A nanobody against a MIP18 family-like protein

We start with a 123-residue nanobody that leans on its target mainly through CDR3, with help from CDR1 and the framework. The target is a MIP18 family-like domain-containing protein from Rhodopirellula. Every structure and every verdict on binding here is computed rather than measured.

The target: MALAEDKVREALKEVIDPELYVNIVDLGLVYVVQVGEEKEDGRHDVNVEMTMTSPMCPAGPQLVAGTKNAAESLEEVDTCDVKVVMEPAWTPDCMTDEARDHLGIF

The starting nanobody: QVQLQESGGGLVQAGGSLRLSCTTSGRTDYIAANSWFRQAPGEEREFVGAIEVEDGNTYYADSVKGRFTISRDNAKNTFYLQMNSLKTEDTAVYYCAAGVRLRGYSSIYLYYWGQGTQVTVSS

Co-folded model of the target and the binder:
């Protein structure tokens, strides 16, 4: 039936922030995952809205490309469009408790 | 877990002065630096300056050096941006920010942000 949003989110965990060495899902950078309706070939288009830990993050293009590639690695996914949004502004509170403990800020 | 509130924004003529305030609350014991950023319409948010909590050392963007001064009042959990000799290019939304230092990193901060306050410098 439908590709589950959680399967896409799990795939996105392979994308690691190169400065923090924490995956983008645990950092709370992935705001929205929207899985489109199943197409005739059995695949889905996916839309991802994500943010950055800083408005001046130099790794932005790398993370966007990584997110697209990770989602499209799923056989159920045809294309993934990634949009960077700056609102709401990211804060460390967006991270999982484990990620904050790992980084020493909790 | 850290909340920031800016105040003091407004309209001022070129050559004038304005002082912004930022009050911090919550888990403030983890804050390593108090910072100001700004963002003009259609531009990326840019660093303005910072004051380190432990040492009191200050840092400024080249565009504001000699005109802007950051200070802190530890007793009030408040830090300030004194802006002198204002120019029309200083027009922007100003954000205060609280940086927390990461374990094992000496120079990387993650930020909590205020809501922003508008500063408009008219000619």
């Amino acid at each position: 039936m439908a590709l589950a949003e959680d399967k896409v989110r799990e795939a996105l965990k392979e994308v690691i922030d190169p400065e923090l060495y924490v995956n983008i899902v645990d950092l709370g950078l992935v705001y929205v995952v929207q899985v489109g309706e199943e197409k005739e070939d059995g695949r889905h288009d996916v839309n991802v809205e994500m943010t950055m830990t800083s408005p001046m993050c130099p790794a932005g293009p790398q993370l966007v490309a990584g997110t697209k590639n990770a989602a499209e690695s799923l056989e159920e996914v045809d294309t993934c469009d990634v949009k960077v949004v700056m609102e709401p502004a990211w804060t460390p509170d967006c991270m999982t408790d484990e990620a904050r403990d790992h980084l020493g800020i909790f | 877990q850290v909340q920031l509130q800016e105040s003091g924004g407004g309209l001022v003529q070129a050559g004038g002065s304005l002082r912004l305030s930022c009050t911090t609350s919550g888990r403030t014991d983890y804050i390593a630096a108090n910072s100001w950023f700004r963002q003009a319409p259609g531009e990326e948010r840019e660093f303005v300056g910072a004051i380190e909590v432990e040492d009191g050392n200050t840092y400024y963007a080249d565009s504001v050096k000699g005109r802007f001064t950051i200070s802190r009042d530890n007793a009030k959990n408040t830090f300030y941006l004194q802006m002198n000799s204002l120019k029309t290019e200083d027009t922007a939304v100003y954000y205060c920010a609280a940086g927390v230092r990461l374990r094992g990193y000496s120079s990387i901060y993650l930020y909590y942000w205020g809501q922003g306050t508008q500063v408009t410098v008219s000619s």

Numbering runs sequentially along each chain, not by an antibody scheme. The binder's Y30, V100 and L102 gather around target I105. Binder L110 rests on target L20 and W90, binder Y112 lies along target T91 to D93, and the framework covers target P55 and M56.

Round 1 makes V100I and L102V in CDR3, where both residues touch target I105. The pair is predicted to be helpful and becomes the working design. I100 keeps that contact, while V102 shifts to target L20 and L103. Redistributing bulk may suit this hydrophobic patch.

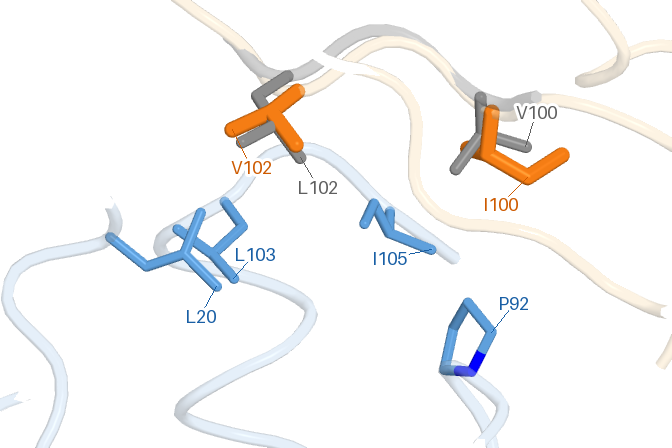
V100I and L102V, with old side chains gray, new ones orange, and target L20, P92, L103 and I105 blue. Each close-up shows one of several predicted models, with close polar atoms joined by dashes; the text counts only contacts that most of the models share.

Round 2 brings N34D, G104Y, Y105I and I108Y. Of the old residues, only Y105 has a steady contact, with target Y21. This is a predicted gain, and all four carry forward. Binder I105 meets target L20, and Y104 grazes target H102. Y108 lies against target E19 and L20 and hydrogen-bonds to E19. Its ring and hydroxyl plausibly suit that mixed surface, though we cannot apportion credit.

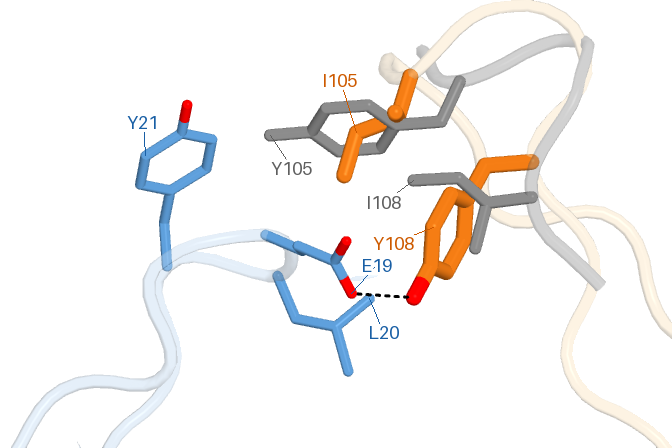
I108Y and Y105I beside target E19, L20 and Y21.

Round 3 tries Y30M and Y112R. Binder Y30 touches target I105, while Y112 lies along target T91, P92 and D93, hydrogen-bonding to D93. The predicted loss is large, and no reliable pose emerges. Arginine could pair with aspartate, but may be a poor substitute for a ring against proline.

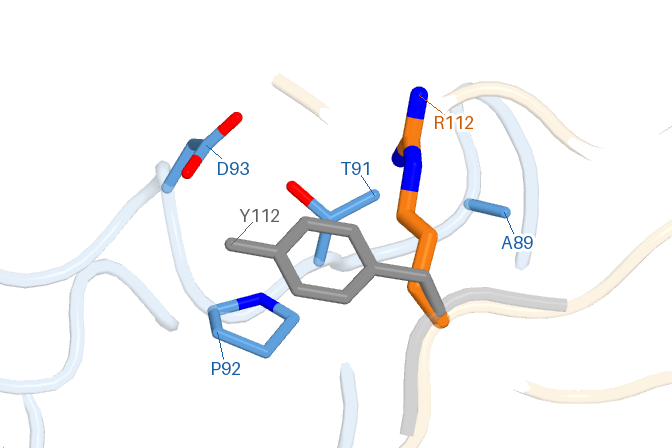
Y112R laid onto the earlier pose, near target T91, P92 and D93.

Round 4 combines I100D, I105V, Y108H and L110Q. The old residues touch, respectively, target P92 and I105; L20; E19 and L20; and W90 and M95. We expect a much weaker binder. Its placement is uncertain, perhaps because aspartate and glutamine are costly to bury against hydrophobic residues.

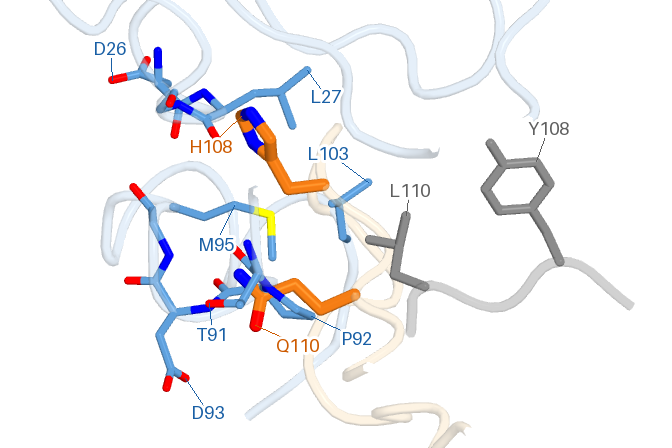
Y108H and L110Q overlaid on the earlier pose, with target P92, M95 and L103.

In round 5 we have R103E, L110Y, Y111R and Y112H. R103 shares a backbone hydrogen bond with target L103, L110 touches target W90 and M95, Y111 grazes target P92, and Y112 bonds to target D93. The set is predicted to be very harmful. Without a dependable pose, we can only suspect that too much packing changes at once.

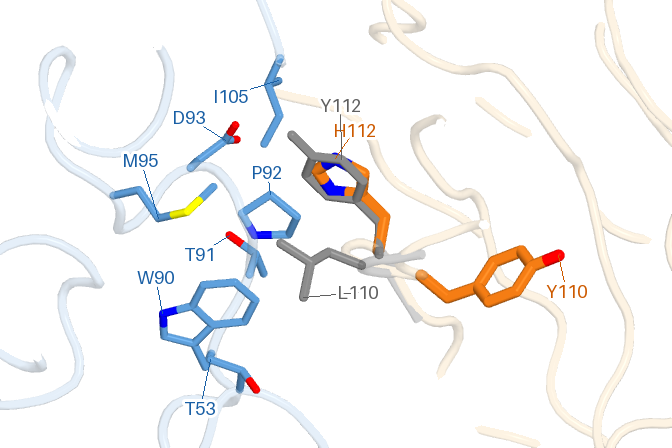
L110Y and Y112H placed on the earlier pose, near target W90, P92, D93 and M95.

Round 6 makes E54S, V102L, I105L and L110Y. E54, in CDR2, has no steady contact; the others touch, in order, target L103, L20, and W90 with M95. The result is a large predicted loss, with no settled pose. Tyrosine may be too bulky at position 110.

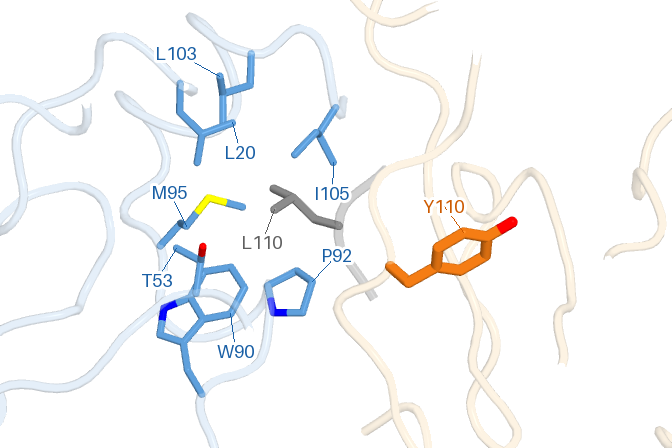
L110Y laid onto the earlier pose, among target L20, W90 and M95.

Round 7 introduces R101F, L110R, Y111F and Y112G. R101 and Y111 only brush the target, whereas L110 and Y112 cover its stretch around W90 and P92. A far weaker binder is expected, and it cannot be placed reliably. Putting charge against a hydrophobic surface and deleting a ring are both plausible causes.

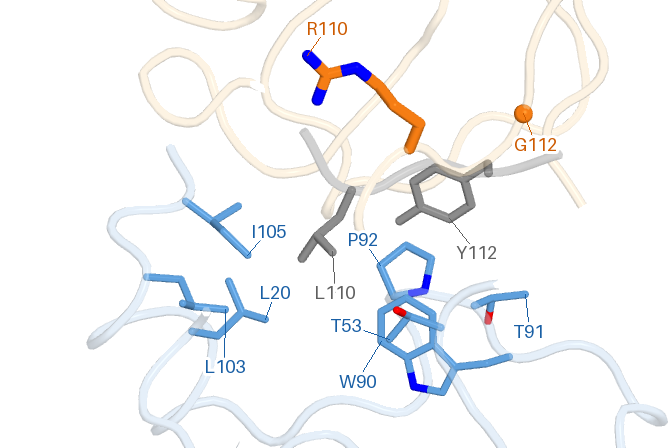
L110R and Y112G with target L20, W90, T91 and P92.

Round 8 tests I100M, R103Y, Y108F and Y111N. I100 and, faintly, Y111 touch target P92, R103 lies against target G104, and Y108 bonds to target E19. These mutations are predicted to be very harmful, leaving no trustworthy pose. Phenylalanine lacks tyrosine's hydrogen-bonding hydroxyl, which may be part of the reason.

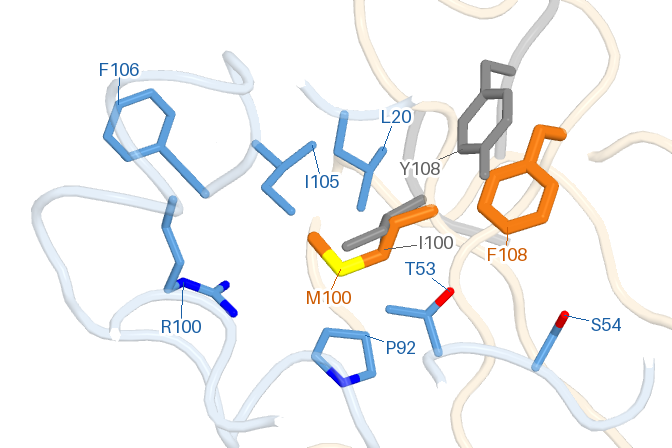
I100M and Y108F with target L20, P92 and I105.

Round 9 changes CDR1 with Y30I and D34G. Y30 touches target I105, and D34 has no steady partner. This is a predicted loss. Neither new residue holds a contact, and although hydrogen bonds appear elsewhere, packing against target M56 and M95 thins. The binder may be sitting differently.

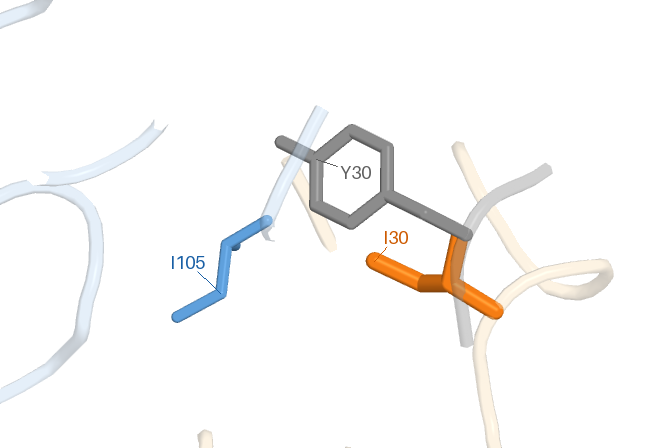
Y30I beside target I105.

Round 10 makes Y104S, I105N, Y108R and Y112R. The old residues, in order, graze target H102, touch target L20, and bond to target E19 and D93. We see a large predicted loss and no credible pose. Arginines near acidic residues apparently cannot make up for removing so much nonpolar surface.

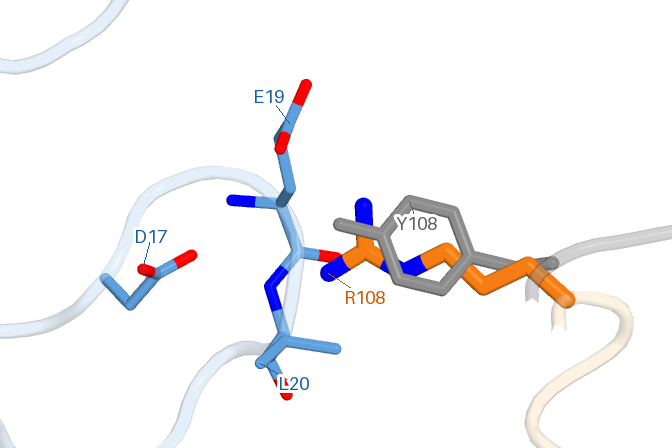
Y108R overlaid on the earlier pose, near target D17, E19 and L20.

Round 11 combines Y30I, D34G, V102L and S106R. Y30 touches target I105 and V102 touches target L103; the other two lack steady contacts. The variant is expected to be a weaker binder. L102 reaches target I105, but R106 finds no partner. The packing lost in round 9 goes again, which suggests the shared CDR1 mutations are responsible.

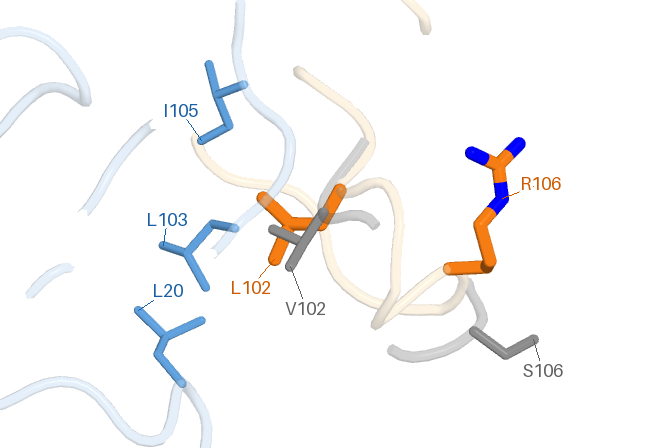
V102L and S106R with target L20, L103 and I105.

Round 12 pairs V102L with I105L, at residues touching target L103 and L20 respectively. The pair is predicted to be harmless, with no clear gain, so the working design stays. Both leucines keep those contacts, L102 adding target I105 and L105 adding target Y21. Both were also in round 6, so suspicion there falls on L110Y, though E54S is not excluded.

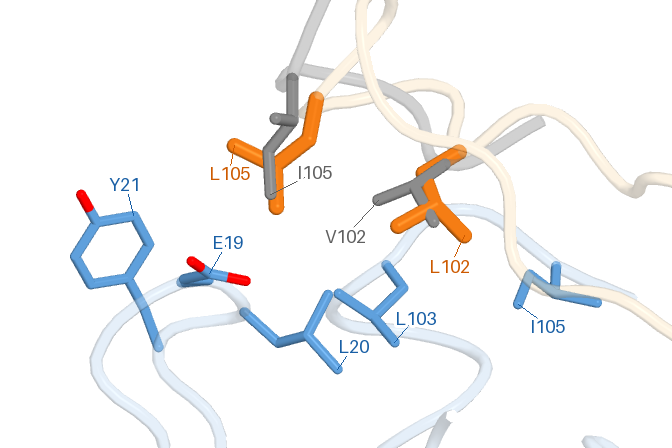
I105L and V102L with target L20, Y21, L103 and I105.

Round 13 tries I100Y, V102W, Y108H and Y112S. I100 and V102 cover target P92, L103 and I105, while the tyrosines bond to target E19 and D93. The predicted loss is large, and the pose is unresolved. Two big rings may crowd the hydrophobic patch just as both tyrosines are removed.

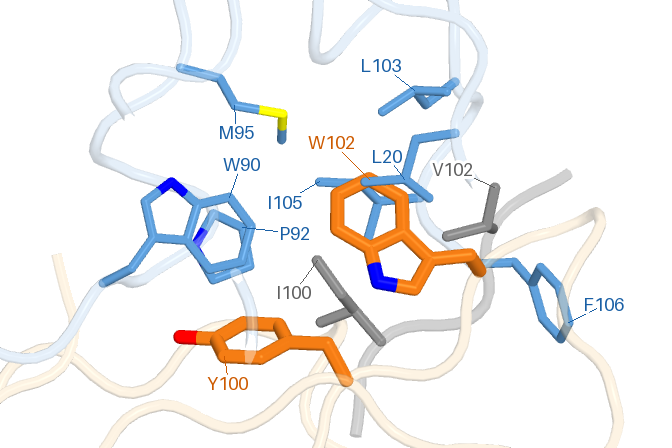
V102W and I100Y among target L20, P92, L103 and I105.

Round 14 brings A33I, N57S, V102L and S106P, spanning all three CDRs. Only V102 has a steady contact, with target L103. We expect a stronger binder, and this becomes the working design. L102 now spans target L103 and I105. Binder Y104 gains a backbone hydrogen bond to target L103 and settles against target G104. The other three new residues make no steady contact. Proline might stiffen the loop favorably, but no single mutation can claim the gain.

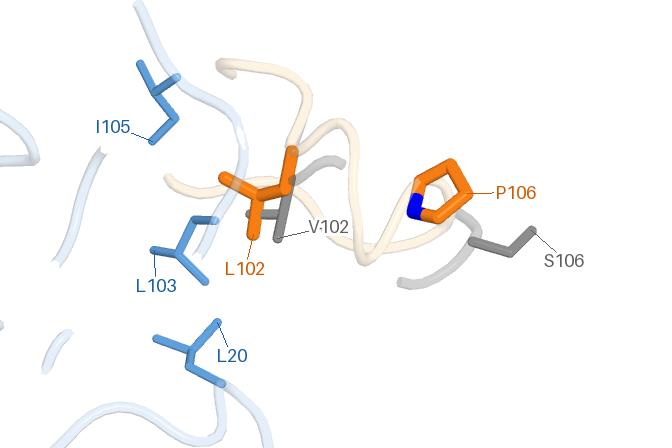
V102L and S106P with target L20, L103 and I105.

Round 15 makes I105E and Y111L, where the old residues touch target L20 and graze target P92, respectively. The pair is predicted to be very harmful, and no convincing pose appears. A carboxylate probably sits badly against target L20, next to the acidic E19, though Y111L may contribute.

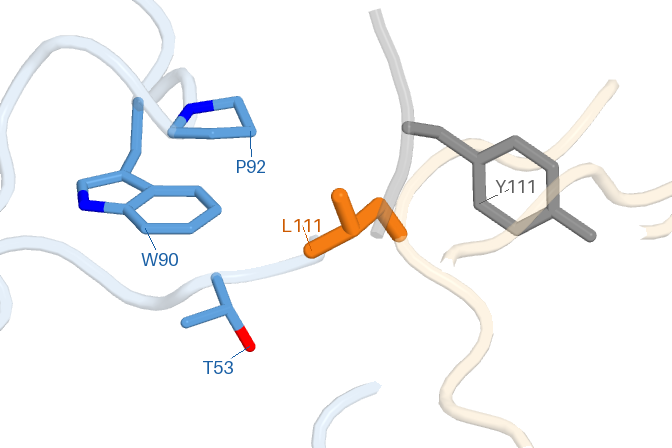
Y111L with target T53, W90 and P92.

Round 16 tests I100L, Y104L, I105Y and Y112F. I100 touches target P92 and I105, Y104 lies along target H102 to G104, binder I105 meets target L20, and Y112 bonds to target D93. A much weaker binder is expected, with no reliable pose. All four remain largely hydrophobic, so shape or the lost Y112 hydroxyl may matter.

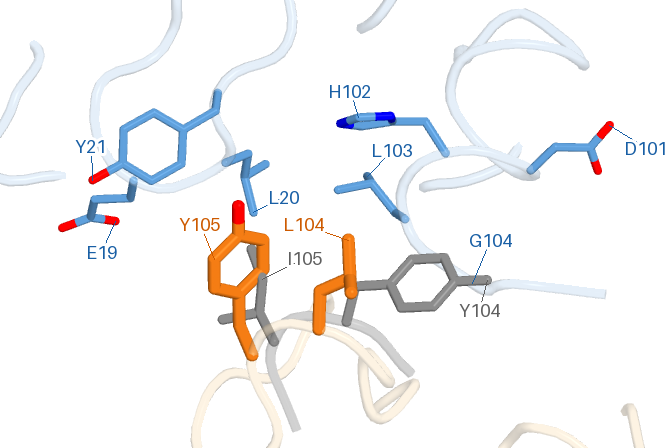
I105Y and Y104L with target L20, Y21, H102 and L103.

Round 17 makes R103Y and Y111D. R103 bonds to the backbone of target L103 and touches target G104 and F106; Y111 brushes target P92. The predicted loss is large. Y103 keeps all but the F106 contact, and D111 still brushes the proline. These contacts explain little, but the shift toward negative charge may be unwelcome on an acidic target.

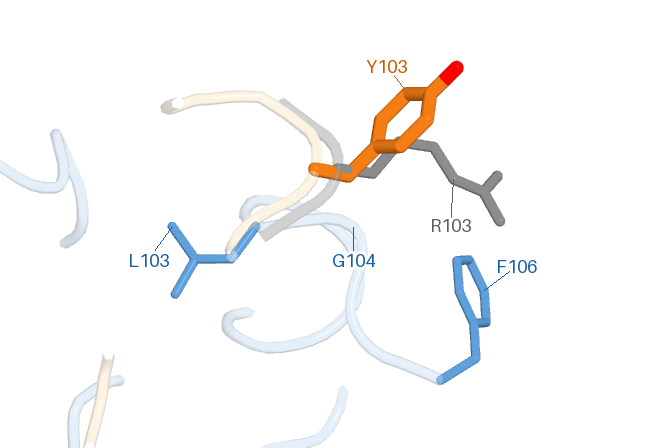
R103Y beside target L103, G104 and F106.

Round 18 pairs L102Y with Y104F. L102 touches target L103 and I105, while Y104 lies along target H102 to G104 with its backbone bond. The pair is predicted to be very harmful. Y102 trades target I105 for L20, F104 only touches target L103, and binder I105 leaves target L20. Since the lost backbone bond needs no hydroxyl, the larger residue at 102 may be displacing the loop.

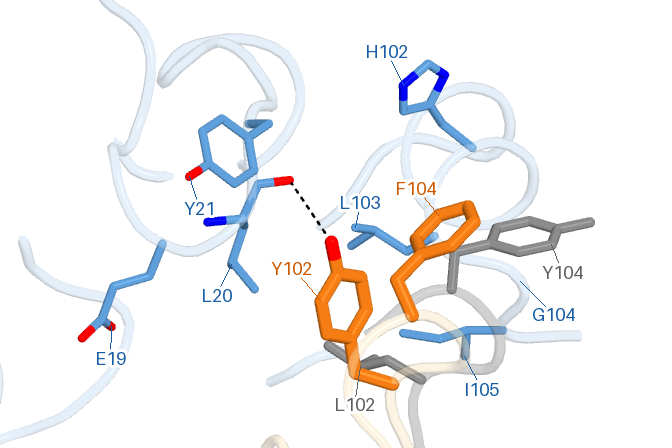
L102Y and Y104F with target L20, H102, L103 and I105.

The best design is therefore the one from round 14, expected to be a much stronger binder than the start. It carries A33I, N34D, N57S, V100I, G104Y, Y105I, S106P and I108Y, with position 102 back at leucine.

Its sequence: QVQLQESGGGLVQAGGSLRLSCTTSGRTDYIAIDSWFRQAPGEEREFVGAIEVEDGSTYYADSVKGRFTISRDNAKNTFYLQMNSLKTEDTAVYYCAAGIRLRYIPSYYLYYWGQGTQVTVSS

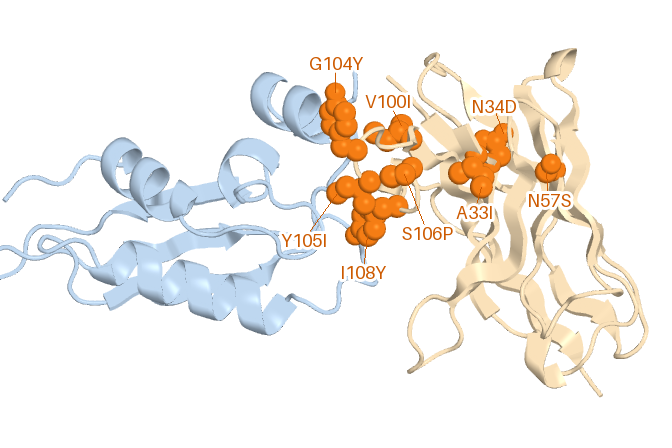
The final complex, with the target pale blue, the binder pale orange, and side chains that differ from the start as orange spheres.

So what does this target want? The predictions favor aliphatic side chains at binder positions 100, 102, 105 and 110, covering target L20, W90, P92, M95, L103 and I105. They favor tyrosines at binder 108 and 112, which both pack and hydrogen-bond, to target E19 and D93 respectively. Binder R103 and Y104 hold the backbone of target L103, binder Y30 meets the target's C-terminus, and framework F37, R45 and W113 cover target P55 and M56.

Because mutations always came in groups, the warnings are inferences. The predictions favor keeping charged and polar residues out of the aliphatic positions, avoiding large rings at binder 100, 102 and 110, and adding no acids to CDR3. They also favor leaving its tyrosines in place, even the lightly touching Y111.